# Nanobody mutations at the surface of an ACT domain

The target is an ACT domain-containing protein from Alphaproteobacteria, possibly represented here by a single domain.

Target sequence: MATSNTNTGEAGTPENDGAPPVACFSVLTEADPSAVPRVLEIFALRDLIPSQIHVTRSGGDNVRAPESELTIDVQVSGVGRDASEAIARKLRAIICVHSVLTSERQPHSSL

The binder was a 124-residue nanobody (VHH), numbered sequentially rather than by an antibody scheme.

Starting sequence: QVQLVESGGGLVQAGGSLRLSCAASRRGGTIYVGAWFRQAPGKEREFVAKIRWKNDSATYGDSVKGRFTISRDKGKNTVYLQMDSLKPEDTAVYYCAARGKVLSGGGYIKKDYWGQGTQVTVSS

The target site comprised an acidic stretch around Glu30 and Asp32, the nearby helical Arg38, a loop leading into Glu69, and the segment from Arg89 to His98, which includes hydrophobic Ile95 and Cys96. All structures and binding effects described here are predictions, and none was measured experimentally.

## CDR3 and the acidic stretch

The first candidate, Y32E in CDR1 with K110R in CDR3, left predicted affinity essentially unchanged and was not retained. Binder Glu32 lost the tyrosine's hydrogen bond to target Glu30 and lay near the like-charged target Asp32. Binder Arg110 kept only the salt bridge to Asp32, while binder Arg52 gained one to Glu30, perhaps in compensation.

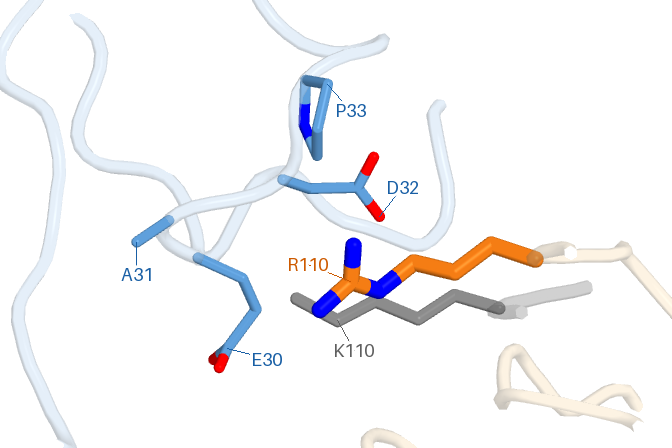
K110R near target Glu30 and Asp32, with the old side chain in gray, the new one in orange and target residues in blue. Dashes in these pictures mark polar contacts in a single prediction; only those that persist from model to model count as bonds in the text.

R99L and D112Y, both in CDR3, were predicted to stabilize the complex and were carried forward. Binder Leu99 gave up salt bridges to target Glu30 and Asp32 but still lay against Glu30 and Cys96, and no longer placed a positive charge near target Arg38. Binder Tyr112 traded a salt bridge with Arg38 for a hydrogen bond to Asp32 and packing against Asp32, Arg38 and Ile95. Uncharged side chains may suit this patch, where opposite charges adjoin a hydrophobic surface.

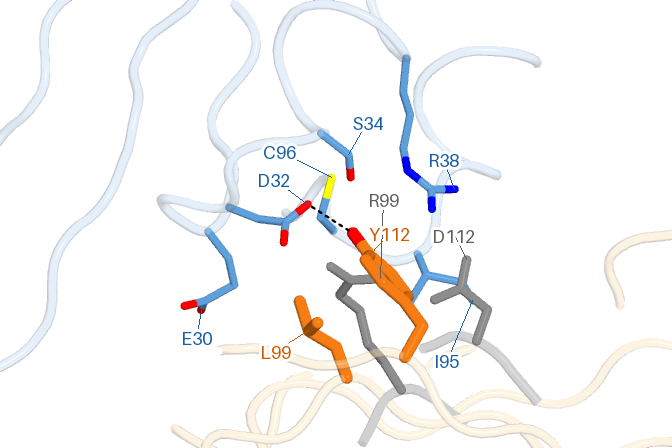
R99L and D112Y beside target Glu30, Asp32, Arg38, Ile95 and Cys96.

With Y32E, T59Y in CDR2 and L99D, the next candidate scored far below the best design so far. It could not be placed reliably on the target. Acidic side chains at binder positions 32 and 99, both previously touching target Glu30, may have been repelled.

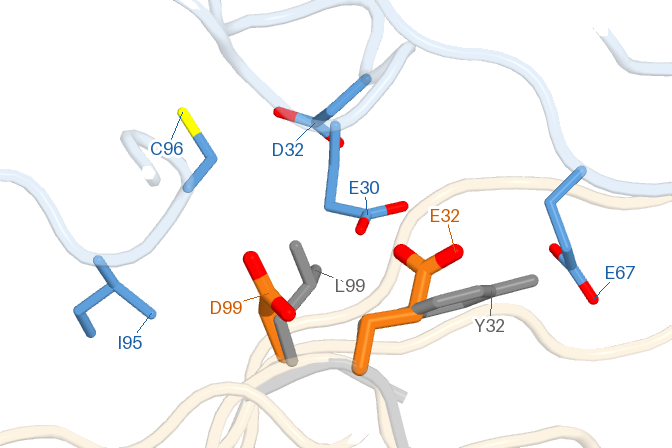
L99D and Y32E laid onto the earlier design's pose, near target Glu30, Asp32 and Cys96.

Combining R52Y in CDR2 with L99F and Y112F was computed to be highly unfavorable. Again no dependable binding mode emerged. The mutations removed the charge that paired with target Glu69 and the hydroxyl available to target Asp32, although their effects could not be separated.

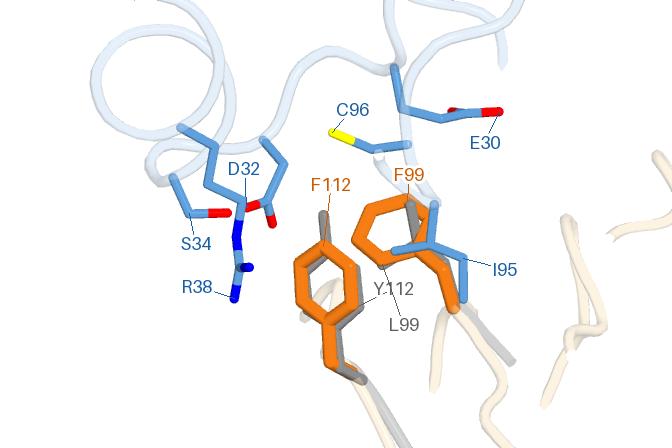
Y112F and L99F with target Glu30, Asp32, Arg38 and Ile95.

Predicted affinity increased with T59L and K110Y, and this candidate became the best design so far. Binder Thr59 had only grazed target Arg92, whereas leucine rested against both Arg92 and His98. Binder Tyr110 replaced the lysine's salt bridge to target Glu30 with a hydrogen bond, kept the bond to the Ala31 backbone, and covered the stretch from Glu30 to Pro33. Broader packing at either position could account for the gain.

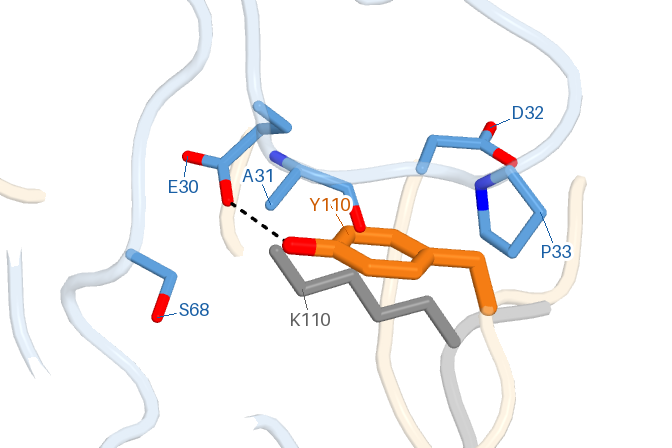
K110Y along target Glu30, Ala31, Asp32 and Pro33.

## CDR1, CDR2 and the surface around Ile95 and His98

Y32K, L59R and Y112F together were predicted to destabilize the complex strongly. Binder Lys32 lost contact with target Pro66, and binder Arg59 left target Arg92 and scarcely reached His98. Without a hydroxyl, binder Phe112 made no hydrogen bond to target Asp32, and it also lost contact with Arg38.

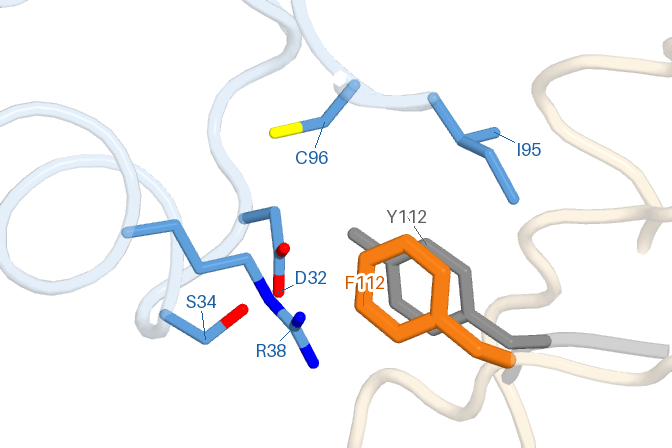
Y112F near target Asp32, Arg38 and Ile95.

For V33L in CDR1 with L59V and L99I, predicted affinity was much lower. The binder shifted, leaving its Leu33 only marginally in contact with target Ile95. Binder Val59 no longer reached target Arg92, and binder Ile99 contacted target Ile95 in place of Glu30. All three mutations preserved hydrophobicity, which suggests that side-chain shape also mattered.

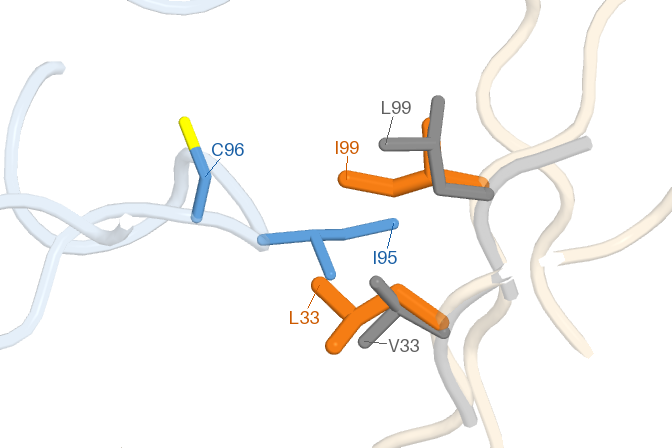
L99I and V33L near target Ile95 and Cys96, with the old binder laid onto the new pose.

The candidate carrying V33M and R52Q scored below the best design so far. Binder Met33 lay against target His98 instead of Ile95, and binder Leu59 lost its His98 contact. Binder Gln52 kept the hydrogen bond to His98 but, being neutral, could not maintain the salt bridge to target Glu69.

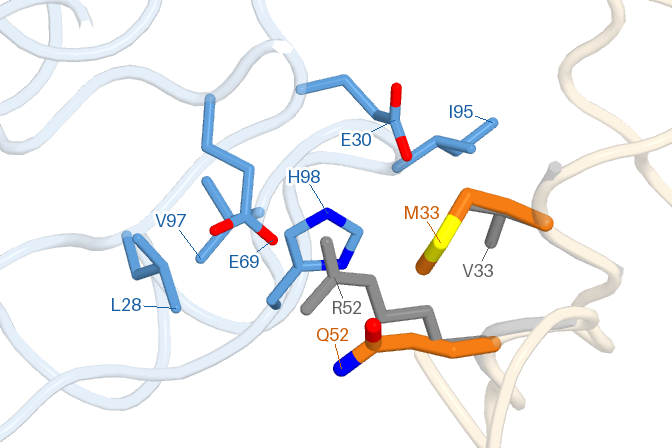
R52Q and V33M among target Glu69, Ile95 and His98.

Predicted affinity decreased when Y32D and L59W were joined by G106N in CDR3. Binder Asp32 replaced aromatic packing with a negative charge near target Glu30. Binder Trp59 hydrogen-bonded to the target His98 backbone and reached Ser99, but left Arg92. Binder Asn106 made no persistent contact.

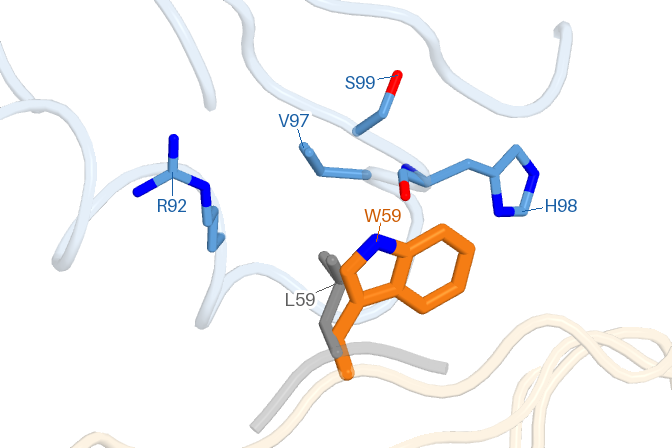
L59W near target Arg92, His98 and Ser99.

## The periphery of CDR3

Y108D and K111S had no appreciable computed effect and were not kept. Neither CDR3 position touched the target consistently, before or after mutation. Binder Lys101 lost a hydrogen bond to the target Pro66 backbone at no evident cost.

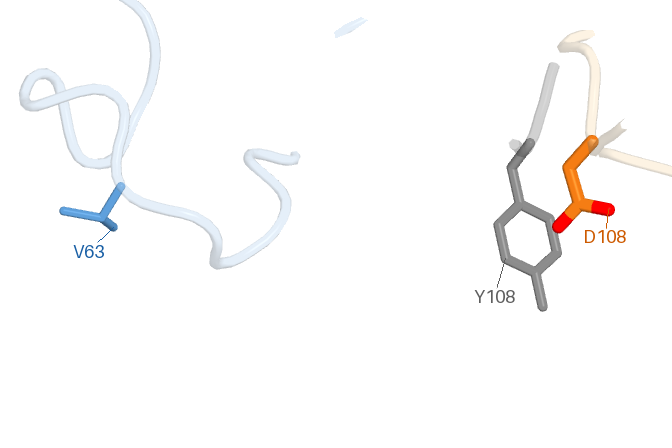
Y108D with target Val63.

A candidate with L59M, K101R and G106R scored level with the best design so far, which was retained. Binder Met59 preserved the leucine's packing on target Arg92 and His98 and extended it to Ser99, consistent with a flexible hydrophobic chain fitting here. Neither new arginine settled on a target partner.

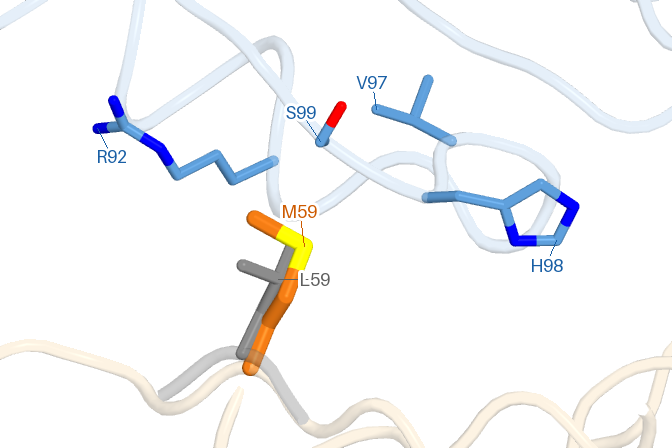
L59M against target Arg92, His98 and Ser99.

## Contacts around Glu30 and the Ile95 segment

Y32M with L99F was computed to be roughly neutral and was set aside. Binder Met32 still touched target Glu30, and binder Phe99 exchanged target Cys96 for Asp32, while binder Tyr110 lost its Glu30 contacts. Phenylalanine at position 99 was therefore tolerated in this setting, making it a less likely cause of the earlier loss with R52Y and Y112F.

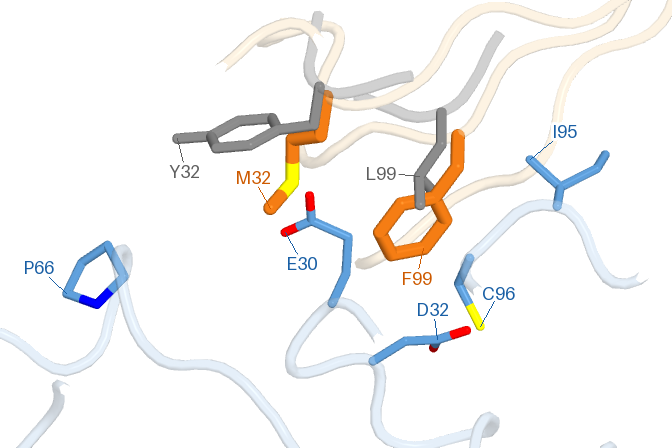
L99F and Y32M near target Glu30, Asp32 and Cys96.

Predicted affinity fell steeply with K50M in CDR2, Y110H and Y112D, and the binder adopted a different pose. Binder Lys50 had hydrogen-bonded to the backbone of target Arg92, Ile94 and Val97. Methionine cannot donate such bonds, and lay against target Glu30 and His98 instead. Binder His110 touched only target Ser34, and binder Asp112 regained the salt bridge to target Arg38 but lost target Asp32.

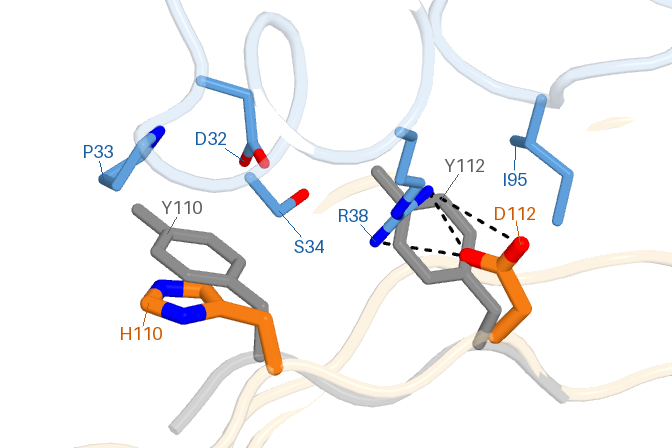
Y110H and Y112D near target Asp32, Ser34 and Arg38, with the old binder laid onto the new pose.

Y32K, R52H and L59F were computed to be unfavorable. Binder Lys32 gained a salt bridge to target Glu67, and binder His52 hydrogen-bonded to target His98 and the Val97 backbone. These gains may not have offset the lost salt bridge to target Glu69, or the loss of His98 packing by binder Phe59.

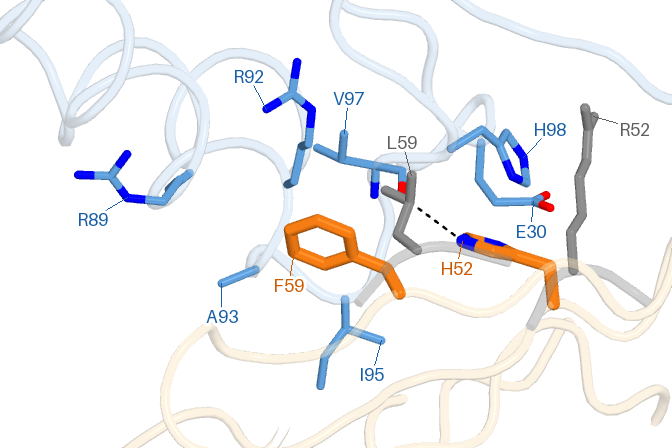
R52H and L59F near target Arg92, Val97 and His98.

Pairing V33H with Y108W was predicted to be strongly destabilizing. Binder His33 nevertheless added hydrogen bonds to target His98 and the Ile95 backbone, and binder Trp108 reached target Arg64. Apart from binder Leu59 leaving His98, the contacts offered little explanation. A larger, polar ring may fit poorly where valine had been.

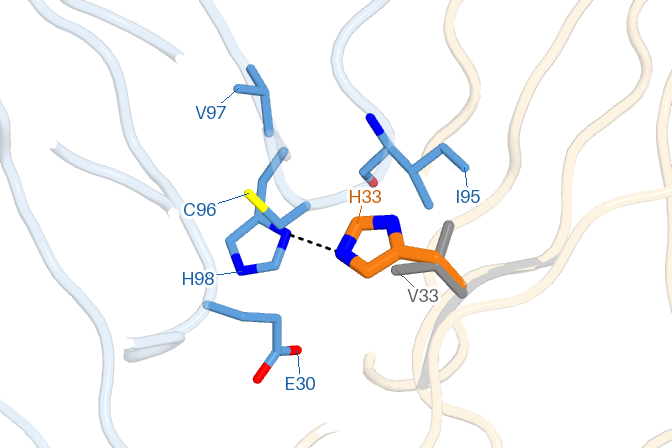
V33H among target Glu30, Ile95, Cys96 and His98.

## The loop from Arg64 to Glu69

Predicted affinity was higher with Y32A, K101Y and Y108D, and all three were carried forward. Binder Ala32 retained contact with target Glu30, while binder Tyr101 replaced a hydrogen bond to the target Pro66 backbone with packing on Ala65 and Pro66. Binder Asp108 formed a salt bridge with target Arg64 and a hydrogen bond to the Ala65 backbone, and binder Leu103 and Ser104 also engaged this loop. Because Y108D had made no contact earlier, its role probably depended on the accompanying mutations.

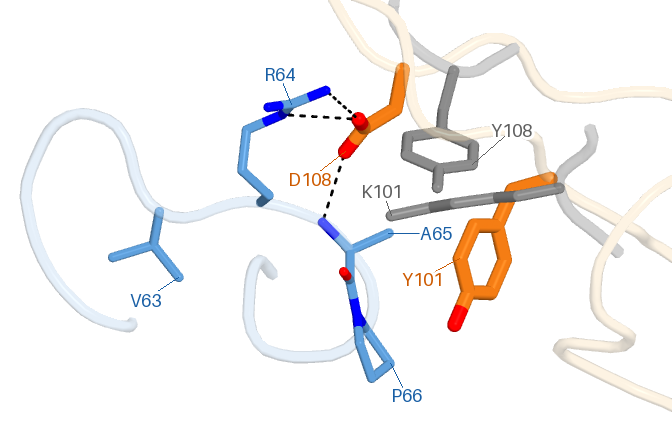
K101Y and Y108D beside target Arg64, Ala65 and Pro66.

L103A and S104G in CDR3 barely altered predicted affinity and were not adopted. Packing on target Ala65 and a backbone hydrogen bond to target Arg64 were lost, as was the salt bridge from binder Asp108. These contacts may individually have contributed little.

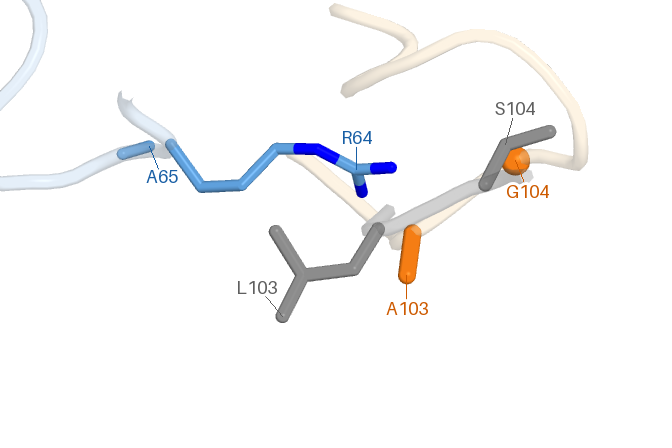
L103A and S104G near target Arg64 and Ala65.

The combination of R52Y, K54S and Y101L scored far below the best design so far. Its placement on the target was uncertain. The mutations removed the CDR2 charges that had paired with target Glu67 and Glu69, along with the ring that had covered Ala65 and Pro66.

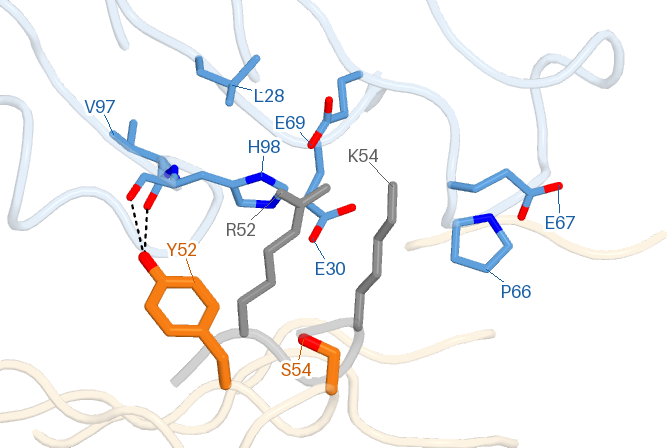
R52Y and K54S near target Glu67, Glu69 and His98.

## The complete interface

The best design overall carried Y32A, T59L, R99L, K101Y, Y108D, K110Y and D112Y. Its predicted affinity was much higher than that of the starting nanobody, and its interface was modelled with confidence.

Final sequence: QVQLVESGGGLVQAGGSLRLSCAASRRGGTIAVGAWFRQAPGKEREFVAKIRWKNDSALYGDSVKGRFTISRDKGKNTVYLQMDSLKPEDTAVYYCAALGYVLSGGGDIYKYYWGQGTQVTVSS

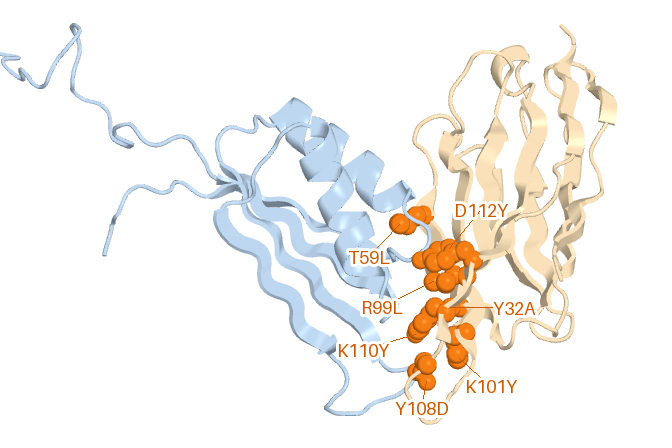
The final complex, with the target in pale blue, the binder in pale orange and side chains that differ from the start as orange spheres.

Because mutations were made in groups, preferences at single positions remain inferences. The predictions favored uncharged CDR3 side chains over the acidic stretch: binder Leu99 against target Glu30 and Cys96, and binder Tyr110 and Tyr112, which combined packing with hydrogen bonds to target Glu30, Asp32 and Arg38. In CDR2, they favored keeping Lys50 for the target backbone around Ile94, and Arg52 and Lys54 for target Glu69 and Glu67. Binder Val33 suited target Ile95, and leucine or methionine at binder position 59 suited target Arg92. Binder Tyr101 and Asp108, accompanied by a small Ala32, extended the interface along target Arg64 to Pro66.

The predictions argued against enlarging binder Val33, replacing Lys50, Arg52 or Tyr112, and placing an acid at binder position 99. Charged residues at binder position 32 never featured in an improved candidate.